# Mutations in a nanobody against a Roadblock/LAMTOR2 domain protein

## The covered surface and the starting design

The surface covered by the binder combines the target's N-terminal tail, the start of its first helix, an exposed β-strand and the loop after that strand. It offers greasy side chains, open backbone groups and several acidic residues. The target is a Roadblock/LAMTOR2 domain-containing protein from Flavobacteriales, and the binder is a nanobody. All structures and binding outcomes described here were computed, not measured. Numbering runs sequentially along each chain shown, not by an antibody scheme.

Target sequence: MVDLNILVAETGADSGLIFSIDGILIESYNLEYDGNVAAMIGMILKMSLELSEDLNKGDLKQLMIKNCDGIVVANKDHNDNCIALLSKDLSKMGLLLRKMDTIFNN

Starting nanobody sequence: QVQLQESGGGLVQAGGSLRLSCAASGITIRGNLLAWYRQTPGKQRERIAIINPQSYTLYVDSVKGRFTISRDDAKNTMYLQMNSLIPEDTAVYYCNLRYKEGAPYEDFWGRGTQVTVSS

Computed backbone of the complex, before any changes:
Amino acid sequence: MVDLNILVAETGADSGLIFSIDGILIESYNLEYDGNVAAMIGMILKMSLELSEDLNKGDLKQLMIKNCDGIVVANKDHNDNCIALLSKDLSKMGLLLRKMDTIFNN
Amino acid sequence: QVQLQESGGGLVQAGGSLRLSCAASGITIRGNLLAWYRQTPGKQRERIAIINPQSYTLYVDSVKGRFTISRDDAKNTMYLQMNSLIPEDTAVYYCNLRYKEGAPYEDFWGRGTQVTVSS
């Protein structure tokens, strides 16, 4: 199971959290309102999963939210355990996406 | 001075059970993230179970359903119940307390307890 201190350091993300898709926070790193963030991302992941199933695209693996001043990358595994990373630096997008894919595909 | 002290390790036959304890002194476990790690020779220390301040838990696939992490904040102690042990569970087990002041967060470690599972 990944260590958030290490993951944030390796990716250059600003913040991170480990949570269940039901929005239950397990661990956070450098994040205010972390319980609310877990709940909100959990809801977004659930809606995304429902859409993916309705479109016959299989199980949801990764979600990316790209904003004017930041990015959120969230992945889930087959047990609905989730990790999300947040960054104010849009140049980190490729690294965040690849690192999270690697963690969840192994 | 902060100390974490593991106990309950030892030799057990495959299919058996062990219960590890981690007693904390010099710091309260209440409000802090707790975890069990294990390390086999030649490999990096692996976090296998987490329990947060609200007692929500998460496990790696290799131990899920067999291991149970718990905490007793009043006794300042956490536990790892290990059932259906297999030889691949042989490792040194470490308790961890992650204190959320600053970034990166500060880790406190026990000195480890050996668990050996024989065939």

In the starting model, binder Ile50 and Leu58 (CDR2) lay against target Met1 and Ile26, and binder Tyr56 covered target Ile24. The side chain of binder Asn52 hydrogen-bonded to the backbone of target Leu25. Binder Arg98 (CDR3) formed salt bridges with target Asp3 and Glu27, framework Arg47 also paired with Glu27, and binder Lys100 paired with target Asp34.

## Lysine 100 to tyrosine with tyrosine 105 to glutamine

The first candidate changed two CDR3 residues of the starting design. Lys100 held its salt bridge with target Asp34. Tyr105 lay against target Tyr29, its side chain hydrogen-bonded to the backbone of target Asn30, and its own backbone bonded to target Asn5. The pair was predicted to bind worse, so the starting design remained the current lead. Tyr100 gained a hydrogen bond to the backbone of target Ser28, but Gln105 made only slight contacts. Loss of a charge pair and an aromatic contact probably contributed, in shares that cannot be separated.

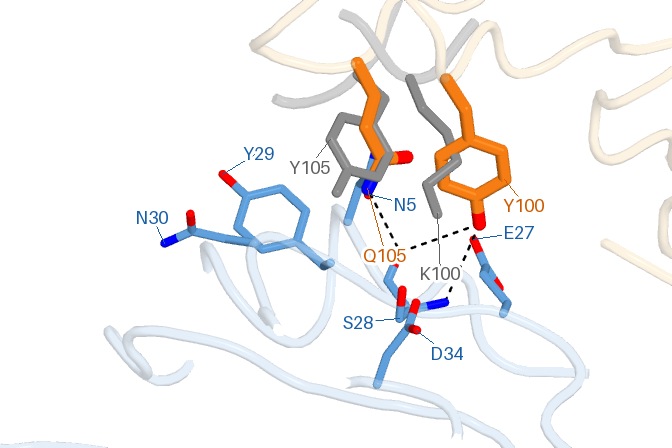
Lysine 100 to tyrosine and tyrosine 105 to glutamine, with the old side chains gray, the new ones orange and target residues, including Ser28, Tyr29 and Asp34, blue. Each close-up shows one of several predicted models, with close polar atoms joined by dashes; the text counts only contacts that most of the models share.

## Tyrosine 105 to histidine

This candidate changed only Tyr105, with the contacts just described. It was predicted to bind better than the starting design and became the current lead. His105 kept the backbone bond to target Asn5 and the contact with target Tyr29, while its side chain now bonded to the backbone of target Ser28 instead of Asn30. Elsewhere, binder Pro104 reached target Asn5, but binder Tyr37 lost a hydrogen bond to target Asp3. With gains and losses so mixed, the contacts do not clearly explain the result; the smaller ring may simply have fitted better.

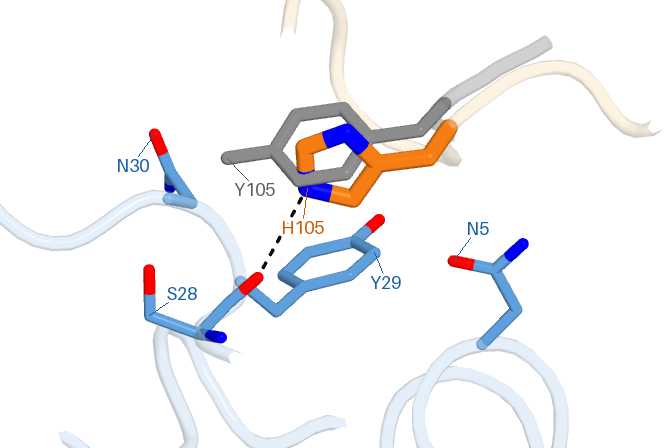
Tyrosine 105 to histidine, shown with target Asn5, Ser28, Tyr29 and Asn30.

## Leucine 33 to valine

Leu33, in CDR1, rested against target Glu27. Its mutation to valine was predicted to bind worse, and the current lead was kept. Val33 touched the same target residue, so the contacts do not account for the drop.

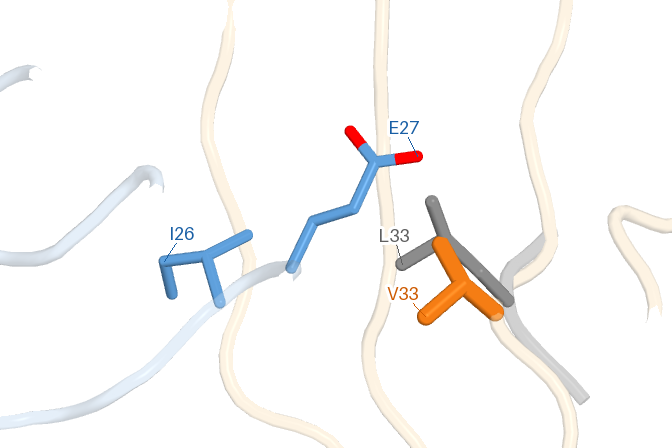
Leucine 33 to valine, shown with target Ile26 and Glu27.

## Tyrosine 59 to methionine with histidine 105 to glycine

Tyr59, in CDR2, made only a marginal contact with target Met1. His105 carried the contacts with target Asn5, Ser28 and Tyr29 described above. Together the two mutations were predicted to bind better, and both were carried into a new current lead. Met59 remained marginal, and Gly105 kept its backbone bond to target Asn5. Binder Tyr37 regained its hydrogen bond to target Asp3, and binder Lys100 gained one to target Ser28, although Ala103 and Pro104 gave up some contacts. The 105 side chain seemed dispensable here, but the gain cannot be assigned to either mutation.

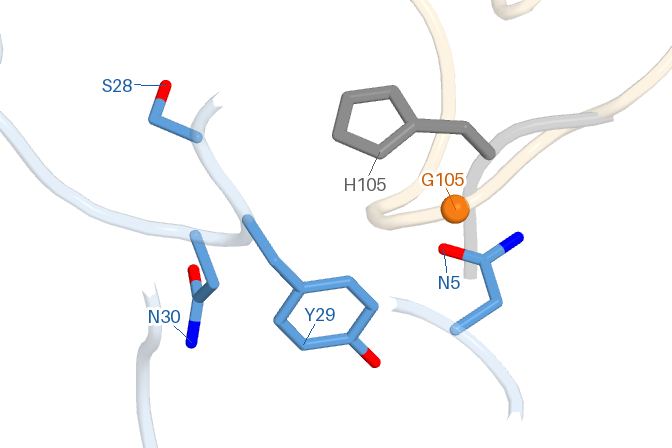
Histidine 105 to glycine, shown with target Asn5, Ser28, Tyr29 and Asn30.

## Threonine 57 to alanine

Thr57, in CDR2, sat at the margin of the interface, lightly touching target Ile26. The alanine version was predicted to bind worse and was not adopted. Ala57 had no lasting target contact, and binder Tyr37 and Asp107 lost contacts with target Asp3 and Asn5 respectively. The smaller side chain probably left the edge less well filled.

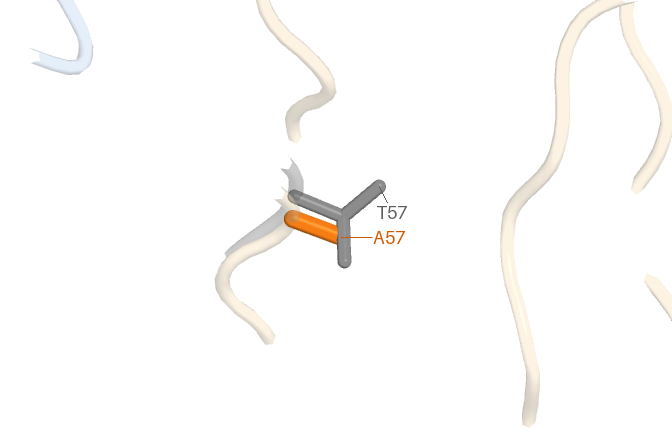
Threonine 57 to alanine, with no target residue close enough to be drawn.

## Leucine 33 to valine with serine 55 to glycine

Valine was tried again at position 33, where leucine touched target Glu27, now alongside a mutation of Ser55, a CDR2 residue with no steady target contact. This candidate was predicted to bind better, and both mutations entered the current lead. Val33 still met Glu27 and Gly55 still touched nothing, but binder Arg47 now lay against target Met1, and binder Ile50 against Glu27. Hydrogen bonds from binder Lys100 to target Ser28 and from binder Asp107 to target Asn5 disappeared. Valine alone had been predicted worse in an earlier lead, so the gain may depend on glycine, on the pairing or on the changed background.

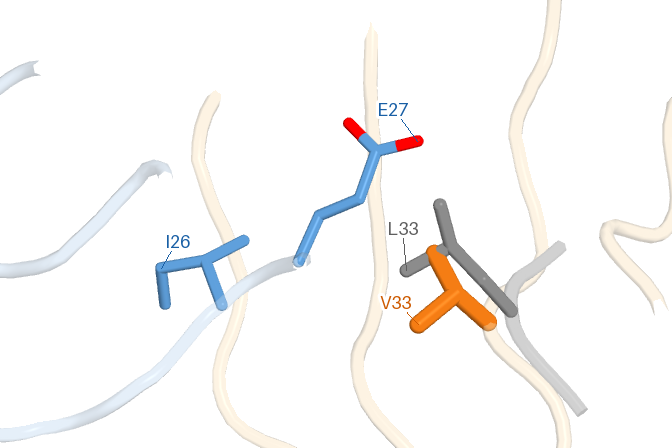
Leucine 33 to valine, shown with target Ile26 and Glu27 in the candidate that also carried glycine 55.

## Tyrosine 56 to arginine with aspartate 107 to serine

Tyr56 covered target Ile24, while Asp107 had a slight contact with target Asn5. With both changed, the candidate was predicted to bind far worse, and the current lead stood. Arg56 reached target Ile24 and Ile26, and Ser107 touched nothing steadily. A charged side chain probably suits those greasy isoleucines poorly, though the serine may also have contributed.

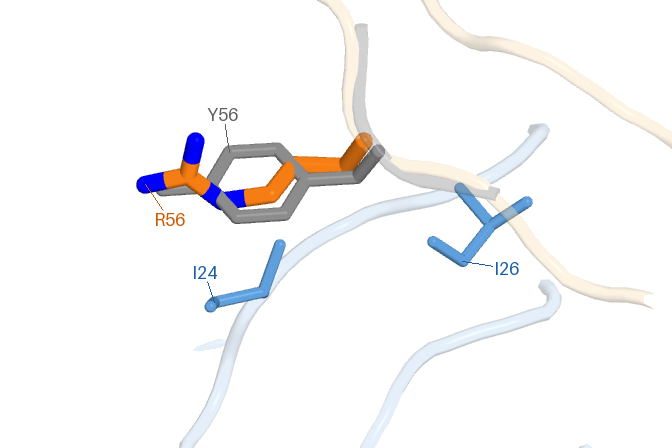
Tyrosine 56 to arginine, shown with target Ile24 and Ile26.

## Asparagine 52 to methionine with proline 104 to leucine

The side chain of Asn52 bonded to the backbone of target Leu25 and touched target Ile26; Pro104 lay against target Tyr29 and Asn30. This double mutant was predicted to bind far worse and was dropped. Its complex could not be modelled with confidence, so its new contacts are unknown. Methionine lacks the amide that made the hydrogen bond, a likely part of the loss.

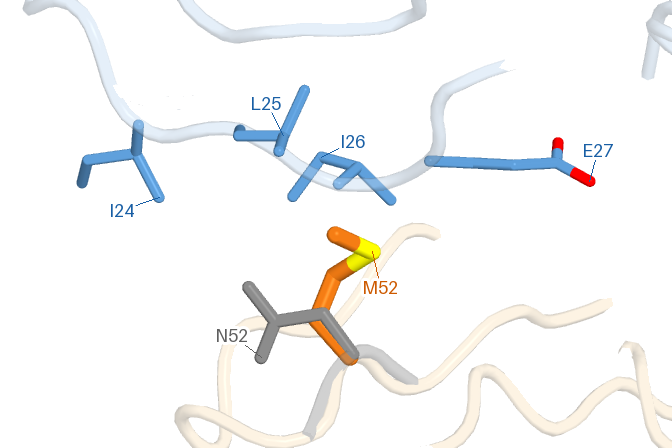
Asparagine 52 to methionine laid onto the earlier design's pose, with target Leu25 and Ile26 among the residues drawn.

## Tyrosine 56 to tryptophan

Here Tyr56, the residue over target Ile24, was changed alone. Tryptophan was predicted to bind far worse, leaving the current lead in place. Trp56 still touched Ile24, so the contacts do not explain the size of the drop; the bulkier ring may have fitted badly.

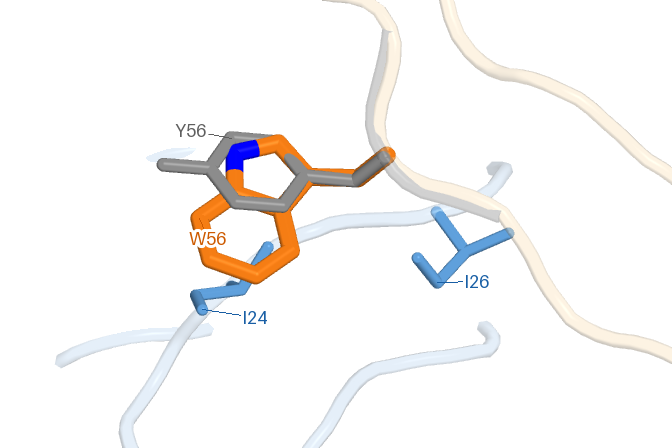
Tyrosine 56 to tryptophan, shown with target Ile24 and Ile26.

## Asparagine 52 to histidine

Asn52, bonded to the backbone of target Leu25, was this time the only residue altered. The histidine candidate was predicted to bind far worse and was rejected. No reliable model of the complex emerged. Because histidine is also polar, polarity alone was apparently not enough, and its larger ring may have been a poor substitute.

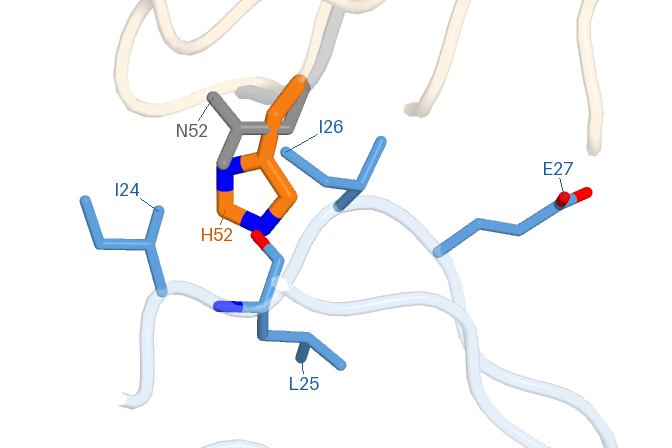
Asparagine 52 to histidine laid onto the earlier design's pose, with target Leu25 and Ile26 among the residues drawn.

## Tyrosine 56 to phenylalanine with lysine 100 to threonine

Tyr56 lay against target Ile24, and Lys100 formed its salt bridge with target Asp34. The combination was predicted to bind far worse, so neither mutation was kept. The model was too uncertain to show new contacts. Threonine carries no charge to pair with Asp34, a plausible cause, but loss of the tyrosine hydroxyl cannot be excluded.

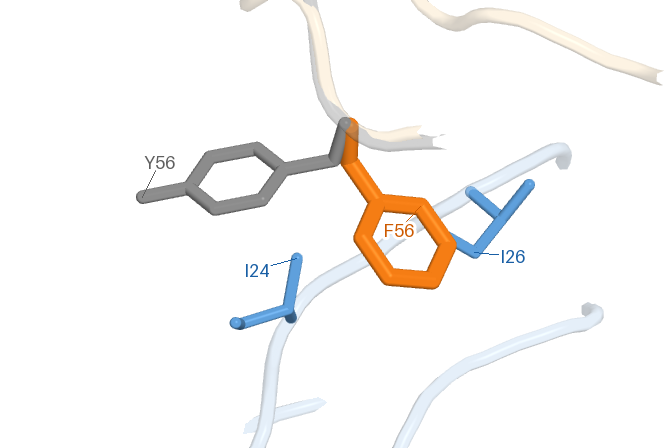
Tyrosine 56 to phenylalanine laid onto the earlier design's pose, shown with target Ile24 and Ile26.

## Isoleucine 50 to alanine with tyrosine 56 to aspartate

Ile50 touched target Met1, Ile26 and Glu27, next to Tyr56 on target Ile24. Changing both was predicted to bind far worse, and the current lead was unchanged. The binding mode was not confidently predicted. Less greasy surface and a new negative charge probably both hurt, in unknown proportions.

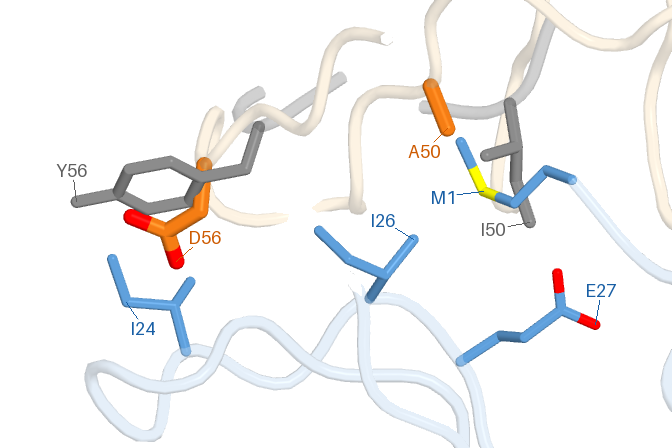
Isoleucine 50 to alanine and tyrosine 56 to aspartate, shown with target Met1, Ile24, Ile26 and Glu27.

## Asparagine 52 to tyrosine with tyrosine 56 to leucine

This candidate altered both Asn52, with its bond to the backbone of target Leu25, and Tyr56, with its contact on target Ile24. It was predicted to bind far worse and went no further. Again the contacts could not be modelled reliably. Tyrosine is much larger than asparagine and may not have fitted, but leucine 56 could share the blame.

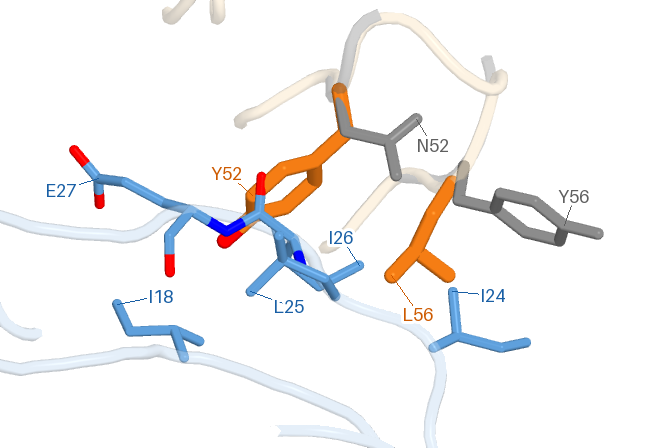
Asparagine 52 to tyrosine and tyrosine 56 to leucine laid onto the earlier design's pose, with target Ile24, Leu25 and Ile26 among the residues drawn.

## Tyrosine 56 to leucine with arginine 98 to lysine

Tyr56 again covered target Ile24, while Arg98 paired with target Asp3 and Glu27 and lay against target Asn5. The two mutations were predicted to bind far worse, and the current lead was retained. Leu56 touched target Ile24 and Ile26, and Lys98 kept both salt bridges. However, binder Gly105 lost its backbone bond to target Asn5, and binder Arg47 its contact with target Met1. Greasiness at 56 and positive charge at 98 were evidently insufficient together.

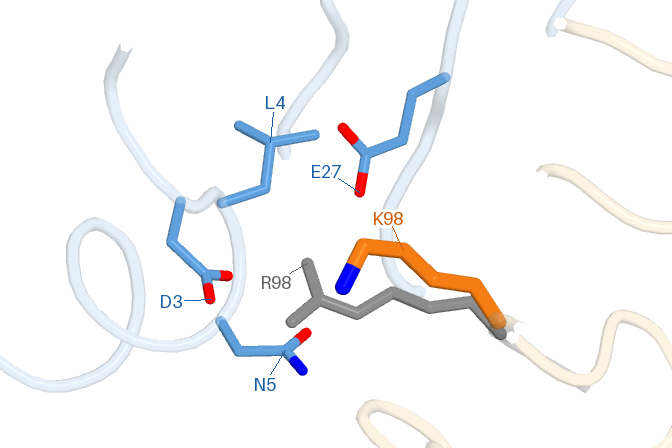
Arginine 98 to lysine, shown with target Asp3, Leu4, Asn5 and Glu27.

## Arginine 98 to histidine

Arg98, paired with target Asp3 and Glu27, was then changed alone. Histidine was predicted to bind far worse and was discarded. The complex had no dependable model. Histidine is smaller and mostly uncharged at neutral pH, so it probably served the two acidic residues poorly.

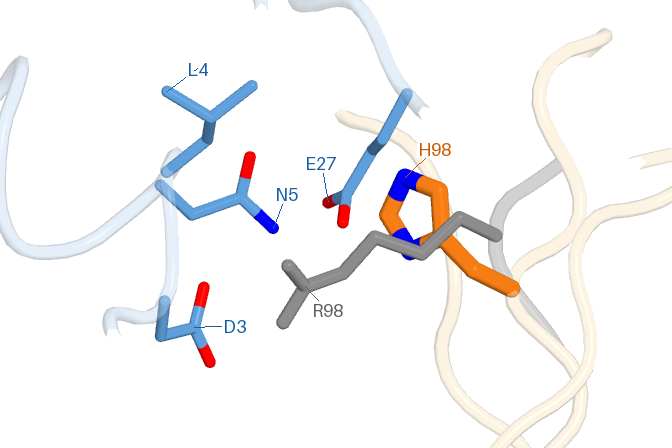
Arginine 98 to histidine, shown with target Asp3, Leu4, Asn5 and Glu27.

## Asparagine 52 to alanine with glycine 105 to threonine

Asn52 supplied the side-chain bond to the backbone of target Leu25, and Gly105 a backbone bond to target Asn5. The double mutant was predicted to bind far worse and was set aside. Its contacts remained unresolved. Alanine cannot make the asparagine's side-chain hydrogen bond, which likely mattered, although threonine 105 was not tested separately.

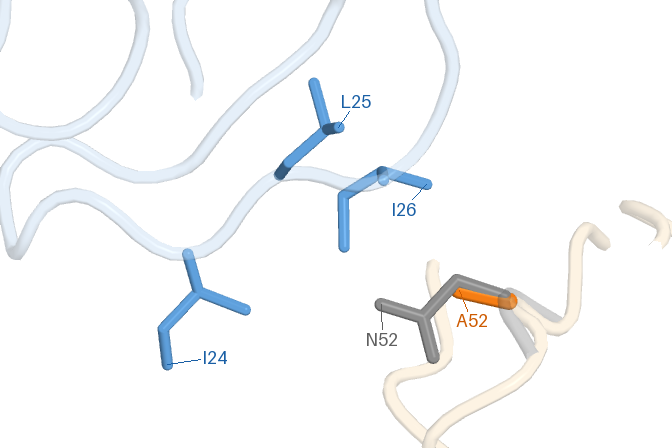
Asparagine 52 to alanine laid onto the earlier design's pose, shown with target Ile24, Leu25 and Ile26.

## Leucine 58 to isoleucine with glycine 105 to glutamine

Leu58 rested on target Met1, and Gly105 held its backbone bond to target Asn5. Together these mutations were predicted to bind far worse, and the current lead was kept. Ile58 actually touched more of the target, meeting Met1, Ile26 and Asn81. Gln105 made only weak contacts without the backbone bond, and binder Lys100 lost its salt bridge with target Asp34. Those polar losses probably outweighed the added greasy contact.

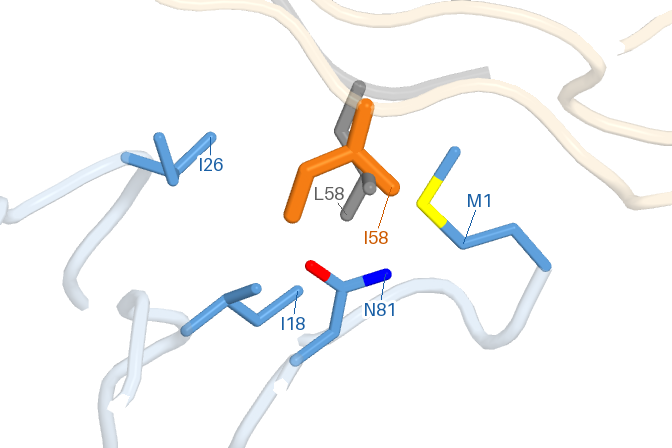
Leucine 58 to isoleucine, shown with target Met1, Ile18, Ile26 and Asn81.

## The best design

The best design was the lead carrying valine 33, glycine 55, methionine 59 and glycine 105. It was predicted to bind far better than the starting nanobody.

Best nanobody sequence: QVQLQESGGGLVQAGGSLRLSCAASGITIRGNVLAWYRQTPGKQRERIAIINPQGYTLMVDSVKGRFTISRDDAKNTMYLQMNSLIPEDTAVYYCNLRYKEGAPGEDFWGRGTQVTVSS

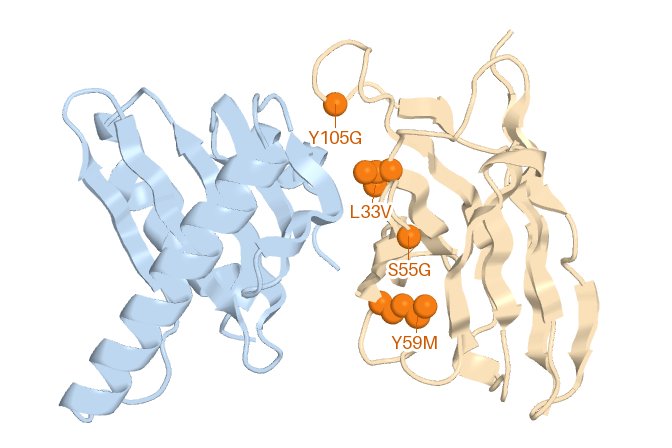
The whole complex, with the target pale blue, the binder pale orange and the side chains that differ from the start as orange spheres.

## What this target wants from a binder

The predictions favored a CDR2 that matched the target strand closely. Position 52 wanted asparagine, whose side chain met the backbone of target Leu25: methionine, histidine, tyrosine and alanine all fared far worse, though only histidine was tested alone. Position 56 wanted tyrosine over target Ile24. Tryptophan failed alone, and arginine, phenylalanine, aspartate and leucine failed in combinations. A greasy residue at 50 and threonine at 57 also appeared worth keeping, the former on paired evidence only.

Positive charge suited the target's acidic residues. Arginine at 98 faced Asp3 and Glu27; histidine alone was far worse, and lysine was too, alongside leucine 56. Lysine at 100 faced Asp34, and both replacements lowered predicted binding, but always with a second mutation.

Position 105 favored little or no side chain, with its backbone bonded to target Asn5. Histidine improved on tyrosine alone, and glycine did better still alongside methionine 59, whereas glutamine and threonine appeared only in losing pairs. Valine 33 should be judged with its surroundings, since it lost alone and won beside glycine 55. The predictions advised most against disturbing positions 52, 56 and 98.